Designing a minibinder for an archaeal acylphosphatase

The target is an acylphosphatase from Archaea: MKRAEIRVFGDVQGVFYRSFVETRARMNNIVGWVKNESDGSVSIVAEGEDADAERFVKAIQVRDGTRHVERTQVIWSEASGAFSDFKRLH

The starting binder is: SEELTEEEKRIKLHRFRALDRLIDRMARIAKRAGFEGEDLDRAEDIFEDLLDRNLGNVLRLGAEEFERAYDKVLEEIERIAEEHRRQ

Predicted structure:
Amino acid sequence: MKRAEIRVFGDVQGVFYRSFVETRARMNNIVGWVKNESDGSVSIVAEGEDADAERFVKAIQVRDGTRHVERTQVIWSEASGAFSDFKRLH
Amino acid sequence: SEELTEEEKRIKLHRFRALDRLIDRMARIAKRAGFEGEDLDRAEDIFEDLLDRNLGNVLRLGAEEFERAYDKVLEEIERIAEEHRRQ
Repeated sequence: MKRAEIRVFGDVQGVFYRSFVETRARMNNIVGWVKNESDGSVSIVAEGEDADAERFVKAIQVRDGTRHVERTQVIWSEASGAFSDFKRLH
Repeated sequence: SEELTEEEKRIKLHRFRALDRLIDRMARIAKRAGFEGEDLDRAEDIFEDLLDRNLGNVLRLGAEEFERAYDKVLEEIERIAEEHRRQ
């Protein structure tokens, strides 16, 4: 199992991106959290099976008419095992 | 995690598609109502809370329960947005 610490930049706040991310996490059996940051970016911690986590990271890099991810930073590490669900943080 | 049956996979996919449409509709409703800045942040929190309370576990709801919960969330979001436009 692997952990992704993710920072997402673009038109990603005020467009329900956290809900979009949560849906993708549940589809891919990912646990962790998503949070809006004060600088306009979105932070995500995602843990799951290696292939699931890789699919998740690709799935959240969306450019649709509503949400526009311009840049994504990802740091991979071993899963902590600290999470049992996926949550939107406020 | 346990392996889902083929029917459970179909229901999961169908319901996630419905949630995607609802989330996109929530965003459009907020934009048309003129939410901006702090008001938009607050609206997003309120709308997401409604989604969590009614649709937080998509696979545990029966078919009729899911449809009612979907409609309830949409109706309440539209009501909140209309109140905002009047201000």

Nothing here was tested in the laboratory, so all structures and effects on binding are a model's predictions.

What happens when the binder's first helix takes D to L at position 20? The predicted effect is positive and large. D20 formed a salt bridge with the target's R24, whereas leucine nestles among target residues F20, T23, R24 and M27. Covering this largely nonpolar patch is probably worth more than pairing charges at its edge. This design becomes the template.

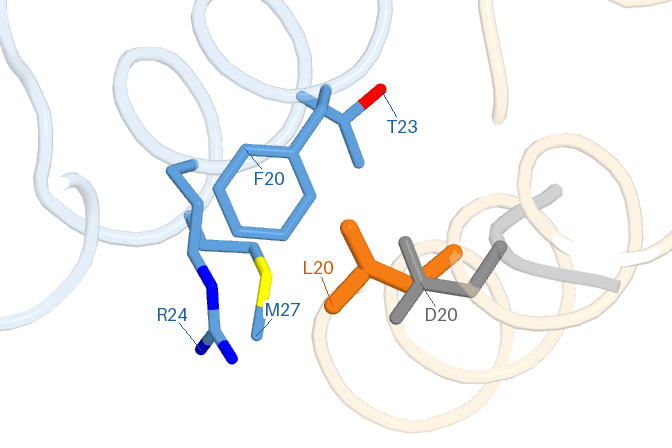
D to L at position 20 near target F20, T23, R24 and M27, with the old side chain gray, the new one orange and the target's residues blue. Each close-up shows one of several predicted models, with close polar atoms joined by dashes; the description keeps to bonds found in a majority of the models.

How does the template respond to F to V at position 16, M to Q at 26 and F to Y at 47? The predicted effect is strongly negative, and the model cannot place the binder reliably. The binder's F16 lay against target T23, R26 and M27, while its M26 and F47 touched the target's own F16. Smaller or more polar side chains may weaken both patches, though the mutations cannot be separated.

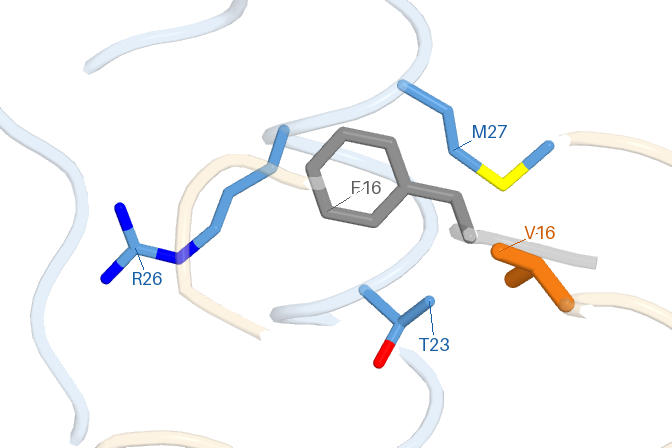
F to V at position 16, with target T23, R26 and M27.

What about F to L at position 16, R to I at 17 and E to R at 48? Together their predicted effect is neutral. L16 keeps target R26 and M27 but loses T23, and position 17 still only grazes M27. On the second helix, R48 gives up salt bridges to target R18 and R88 for one to E22, and approaches the positive R26 and R88. Gains and losses may cancel, and the template stays.

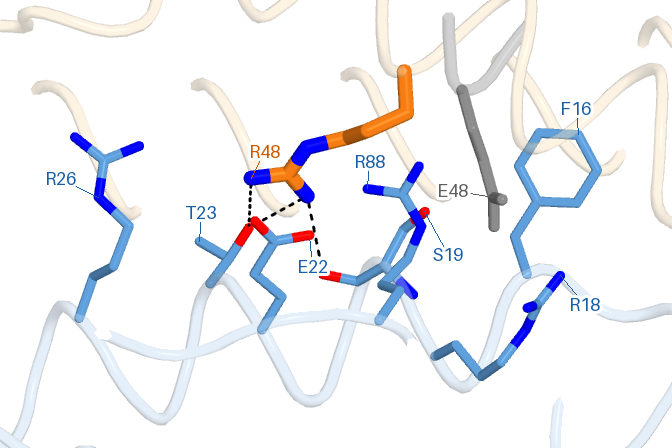
E to R at position 48, with target R18, S19, E22, R26 and R88.

What comes of A to I at position 30, E to I at 48 and G to D at 56? The design has a large negative predicted effect. I30 still touches the target's F16, but I48 cannot keep the salt bridges to R18 and R88, and D56 loses a backbone hydrogen bond to R26. The binder settles differently, pulling its F16 off target T23, R26 and M27, a plausible cause of the decline.

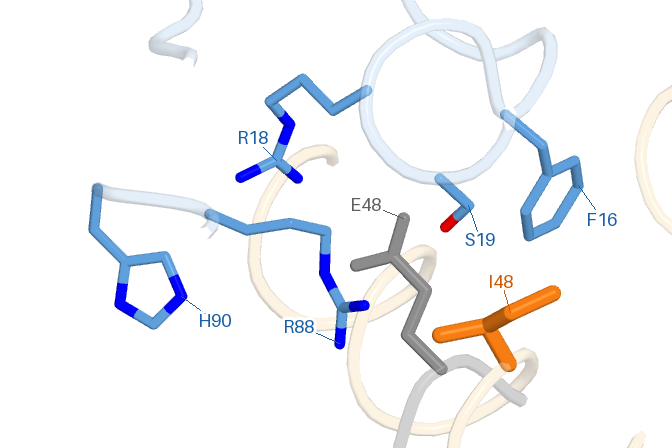
E to I at position 48, with target F16, R18, S19 and R88.

Suppose the first helix takes K to N at position 12 and I to S at 23: what follows? The predicted effect is negative, by a wide margin. N12 loses lysine's hydrogen bond to the target's N29. S23 hydrogen-bonds to target R67 but gives up isoleucine's contact with S19, and a small polar group may fill that space poorly.

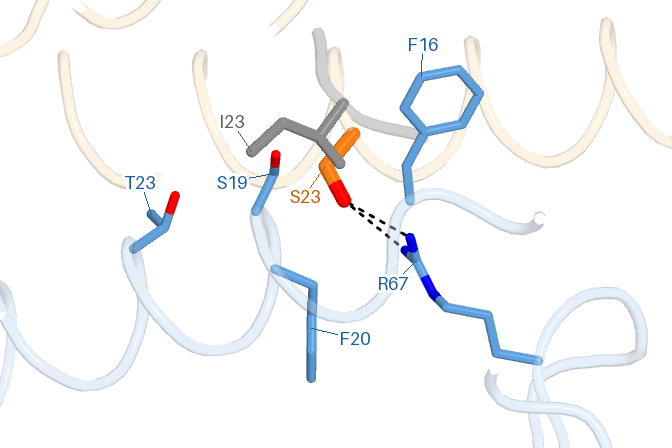
I to S at position 23, with target S19, F20 and R67.

How does K to M at position 12 fare alongside L to M at 40? The predicted effect is negligible, and neither is kept. M40 stays by the target's G14 and also reaches F16. The bond to target N29 again disappears, which suggests it is dispensable and casts suspicion on S23 in the previous design.

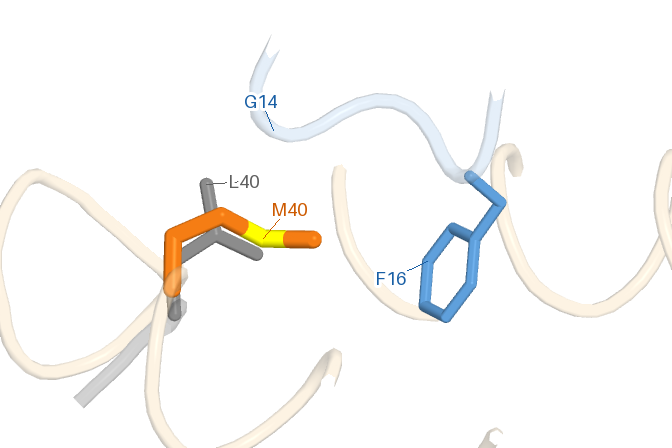
L to M at position 40, with target G14 and F16.

What do F to Y at position 16, D to Y at 41 and L to K at 51 achieve? Their predicted effect is positive. Y16 retains target T23, R26 and M27. Where D41 had no lasting contact, Y41 lies against the target's Q13 and G14 and hydrogen-bonds to Q13. K51 comes near the like-charged R88. The added loop contact is an appealing explanation, but no mutation is tested alone. All three enter the template.

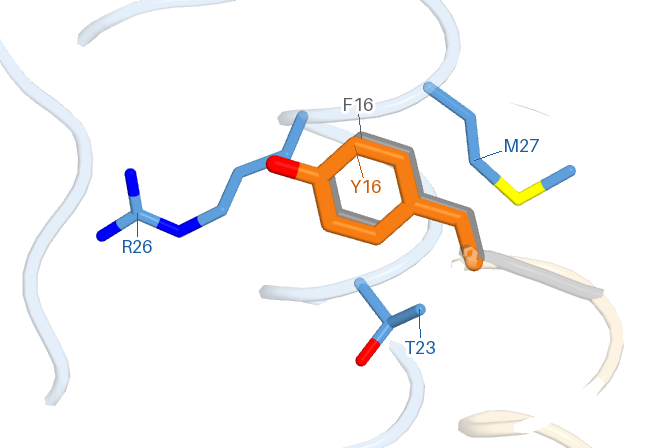
F to Y at position 16, with target T23, R26 and M27.

What is the result of R to L at position 17 with L to Q at 40? A strongly negative effect is predicted. Position 17 loses its faint touch on target M27, and Q40 leaves G14. The binder moves, and its A27, A30 and E44 lose contacts with the target's F16. Since an earlier design tolerated isoleucine at 17, the polar glutamine seems the likelier cause.

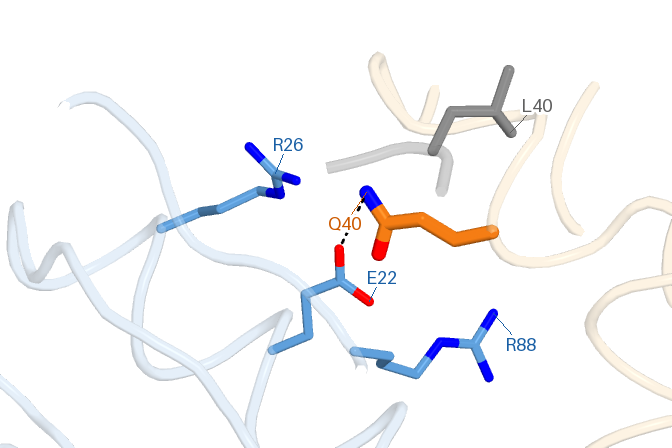
L to Q at position 40, with the old binder overlaid on the new pose and target E22, R26 and R88 drawn.

Where do L to F at position 20, R to H at 28 and Y to S at 41 lead? The predicted effect is negative. The binder's new F20 meets the same target residues as leucine did, and H28 drops only a marginal contact with T66. S41 no longer reaches the target's Q13 and G14, the most visible loss, although the ring at 20 might also fit less well.

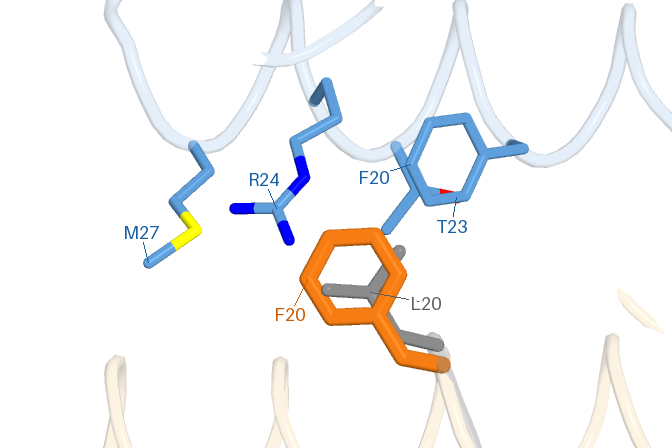
L to F at position 20, with target F20, T23, R24 and M27.

What if the first helix carries Y to R at position 16, L to S at 20 and D to A at 24? The predicted effect is heavily negative. R16 hydrogen-bonds to the backbone of target R26, but brings like charges together and loses T23 and M27. S20 only skims T23 and R24. A24 escapes the nearby negative charge of target D64 but forfeits the salt bridge to R67. Stripping nonpolar cover from the target's helix probably costs the most.

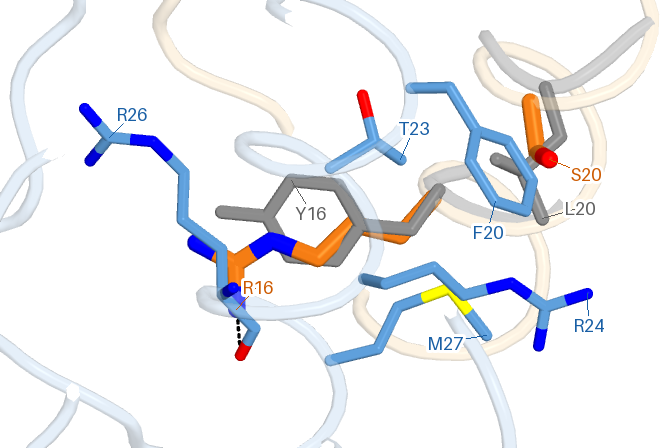
Y to R at position 16 and L to S at 20, with target F20, T23, R24, R26 and M27.

Does L to I at position 13 make a difference? The predicted effect is essentially nil. Both side chains merely brush the target's M27, so this edge of the first helix seems indifferent to the swap. The template keeps leucine.

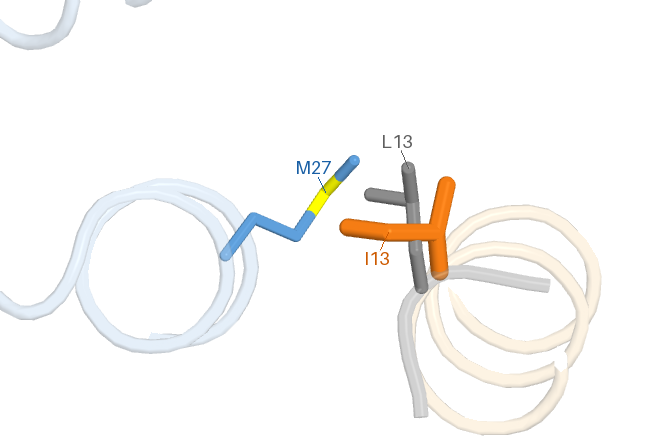
L to I at position 13, with target M27.

How do Y to F at position 16, A to V at 30 and L to M at 40 compare with the template? The combined predicted effect is neutral, and none is adopted. Each keeps its partners: position 16 meets target T23, R26 and M27, V30 meets F16, and M40 meets G14. The ring at 16 therefore appears to matter more than its hydroxyl.

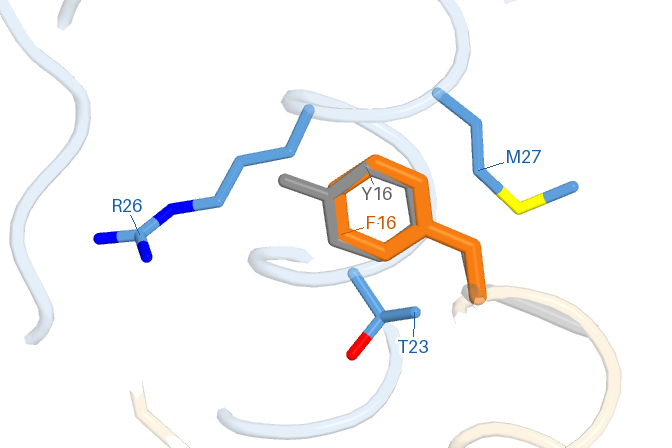
Y to F at position 16, with target T23, R26 and M27.

What follows from Y to L at position 16, A to N at 30 and D to G at 45? This design's predicted effect is large and negative. L16 loses target T23, N30 puts a polar group against the target's F16, and G45 removes a salt bridge to R18. The binder repositions, breaking the bond from its Y41 to target Q13. Leucine at 16 was tolerated earlier, so the others may be responsible; glycine also tends to destabilize helices.

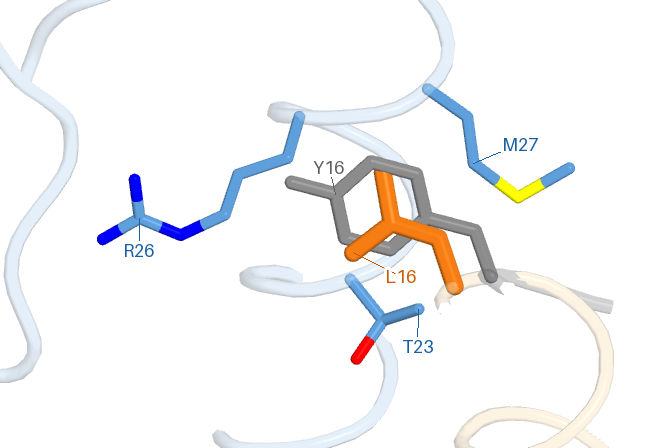
Y to L at position 16, with target T23, R26 and M27.

How does V in place of L at position 20 perform alone? Here the predicted effect is negative. Valine still touches the target's F20 and T23 but loses R24 and M27, apparently being too short to span the patch.

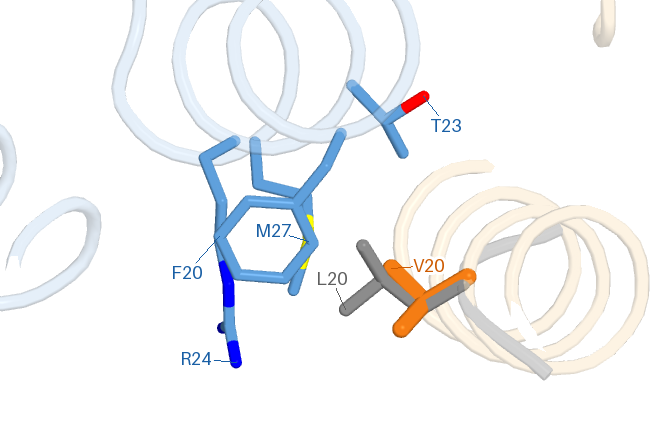
L to V at position 20, with target F20, T23, R24 and M27.

What happens with A to I at position 27 and E to L at 44? The pair has a sharply negative predicted effect. I27 extends from the target's F16 to V15 and T66. L44 still touches F16 but cannot hydrogen-bond to its backbone or form a salt bridge with R18. Binder positions 30, 40 and 41 also lose contacts with this loop. Crowding at 27, the missing carboxylate at 44, or both could be responsible.

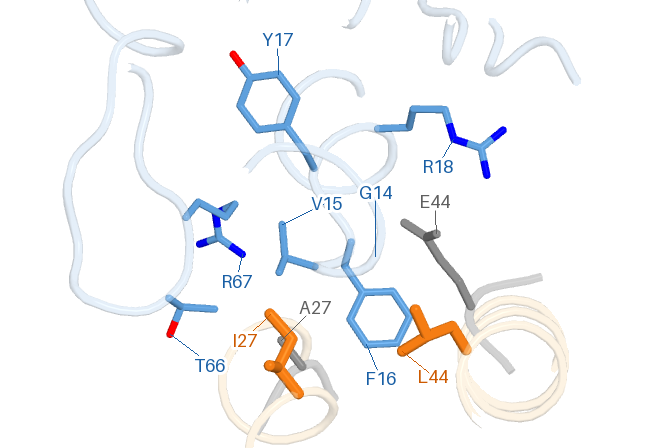
A to I at position 27 and E to L at 44, with target G14, V15, F16, R18 and T66.

What does L to D at position 20 do in the current template? The model predicts a negative effect. The salt bridge to the target's R24 returns, but the close fit against F20, T23 and M27 goes. This supports the inference that the site favors nonpolar bulk over charge.

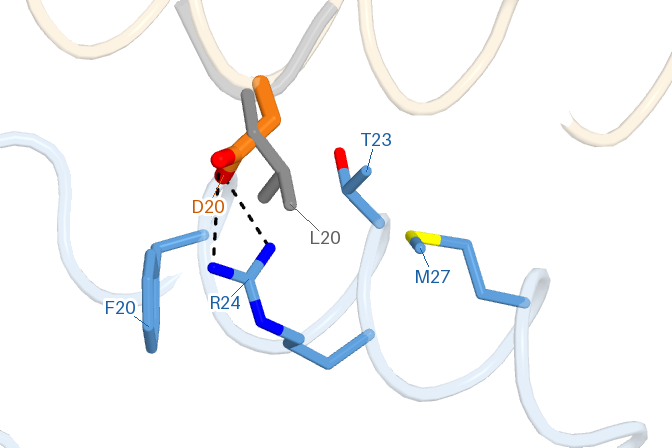
L to D at position 20, with target F20, T23, R24 and M27.

And L to M at position 20 with Y to S at 41? The predicted effect is negative. M20 holds the target's F20, T23 and R24 but misses M27, while S41 loses Q13 and G14. Both designs with S41 decline, which hints that the tyrosine matters, although both also replace L20.

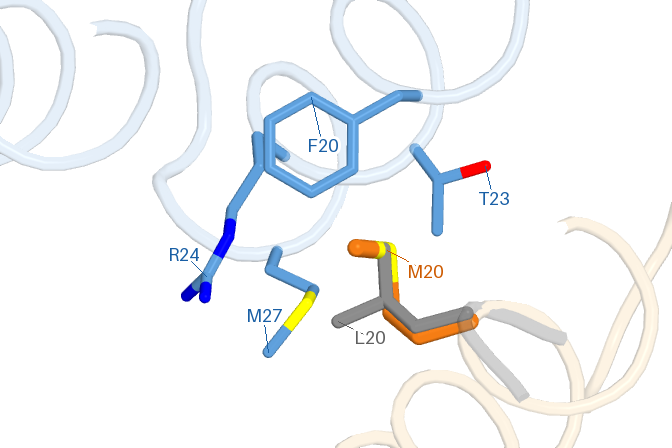
L to M at position 20, with target F20, T23, R24 and M27.

What do L to A at position 40 and E to D at 48 bring to the second helix? The predicted effect is positive. A40 still touches the target's G14, which the binder's E44 now contacts too. D48 keeps the salt bridge to target R88, leaves F16 and hydrogen-bonds to S19, while the binder's D45 loses its salt bridge to R18. Shorter side chains may let the helix sit more snugly, though neither mutation can be credited alone. Both are kept.

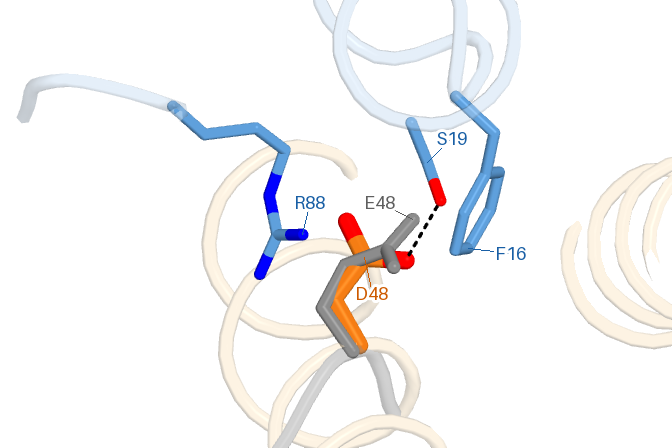
E to D at position 48, with target F16, S19 and R88.

This design is the best overall, with predicted binding far better than the start and a confidently modelled interface. It carries Y16, L20, A40, Y41, D48 and K51: SEELTEEEKRIKLHRYRALLRLIDRMARIAKRAGFEGEDAYRAEDIFDDLKDRNLGNVLRLGAEEFERAYDKVLEEIERIAEEHRRQ

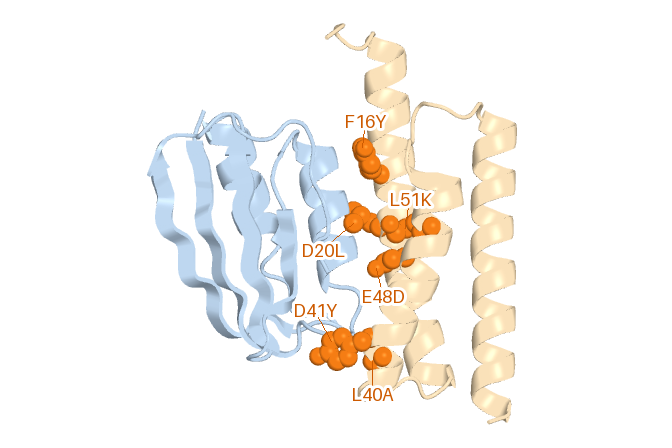
The final complex, with the target pale blue, the binder pale orange and side chains that differ from the start as orange spheres.

Against this target, the predictions favor nonpolar cover for the helix bearing F20, T23, R24, R26 and M27. Leucine at binder position 20 has the clearest support, flanked by an aromatic ring at 16 and isoleucine at 23. Around the target's F16 they favor keeping the binder's M26, A27, A30 and F47. For the loop at target Q13 and G14, they favor a nonpolar residue at 40, where alanine suffices, and tyrosine at 41. Acidic side chains suit position 44, facing the loop backbone and R18, and position 48, facing S19 and R88, although arginine at 48 is tolerated in one combination.

The predictions argue against aspartate or valine at 20. Less certainly, because these mutations came in groups, they disfavor polar replacements at 23, 26, 30 and 40, valine or arginine at 16, added bulk at 27, serine at 41, glycine at 45 and purely nonpolar side chains at 44 and 48.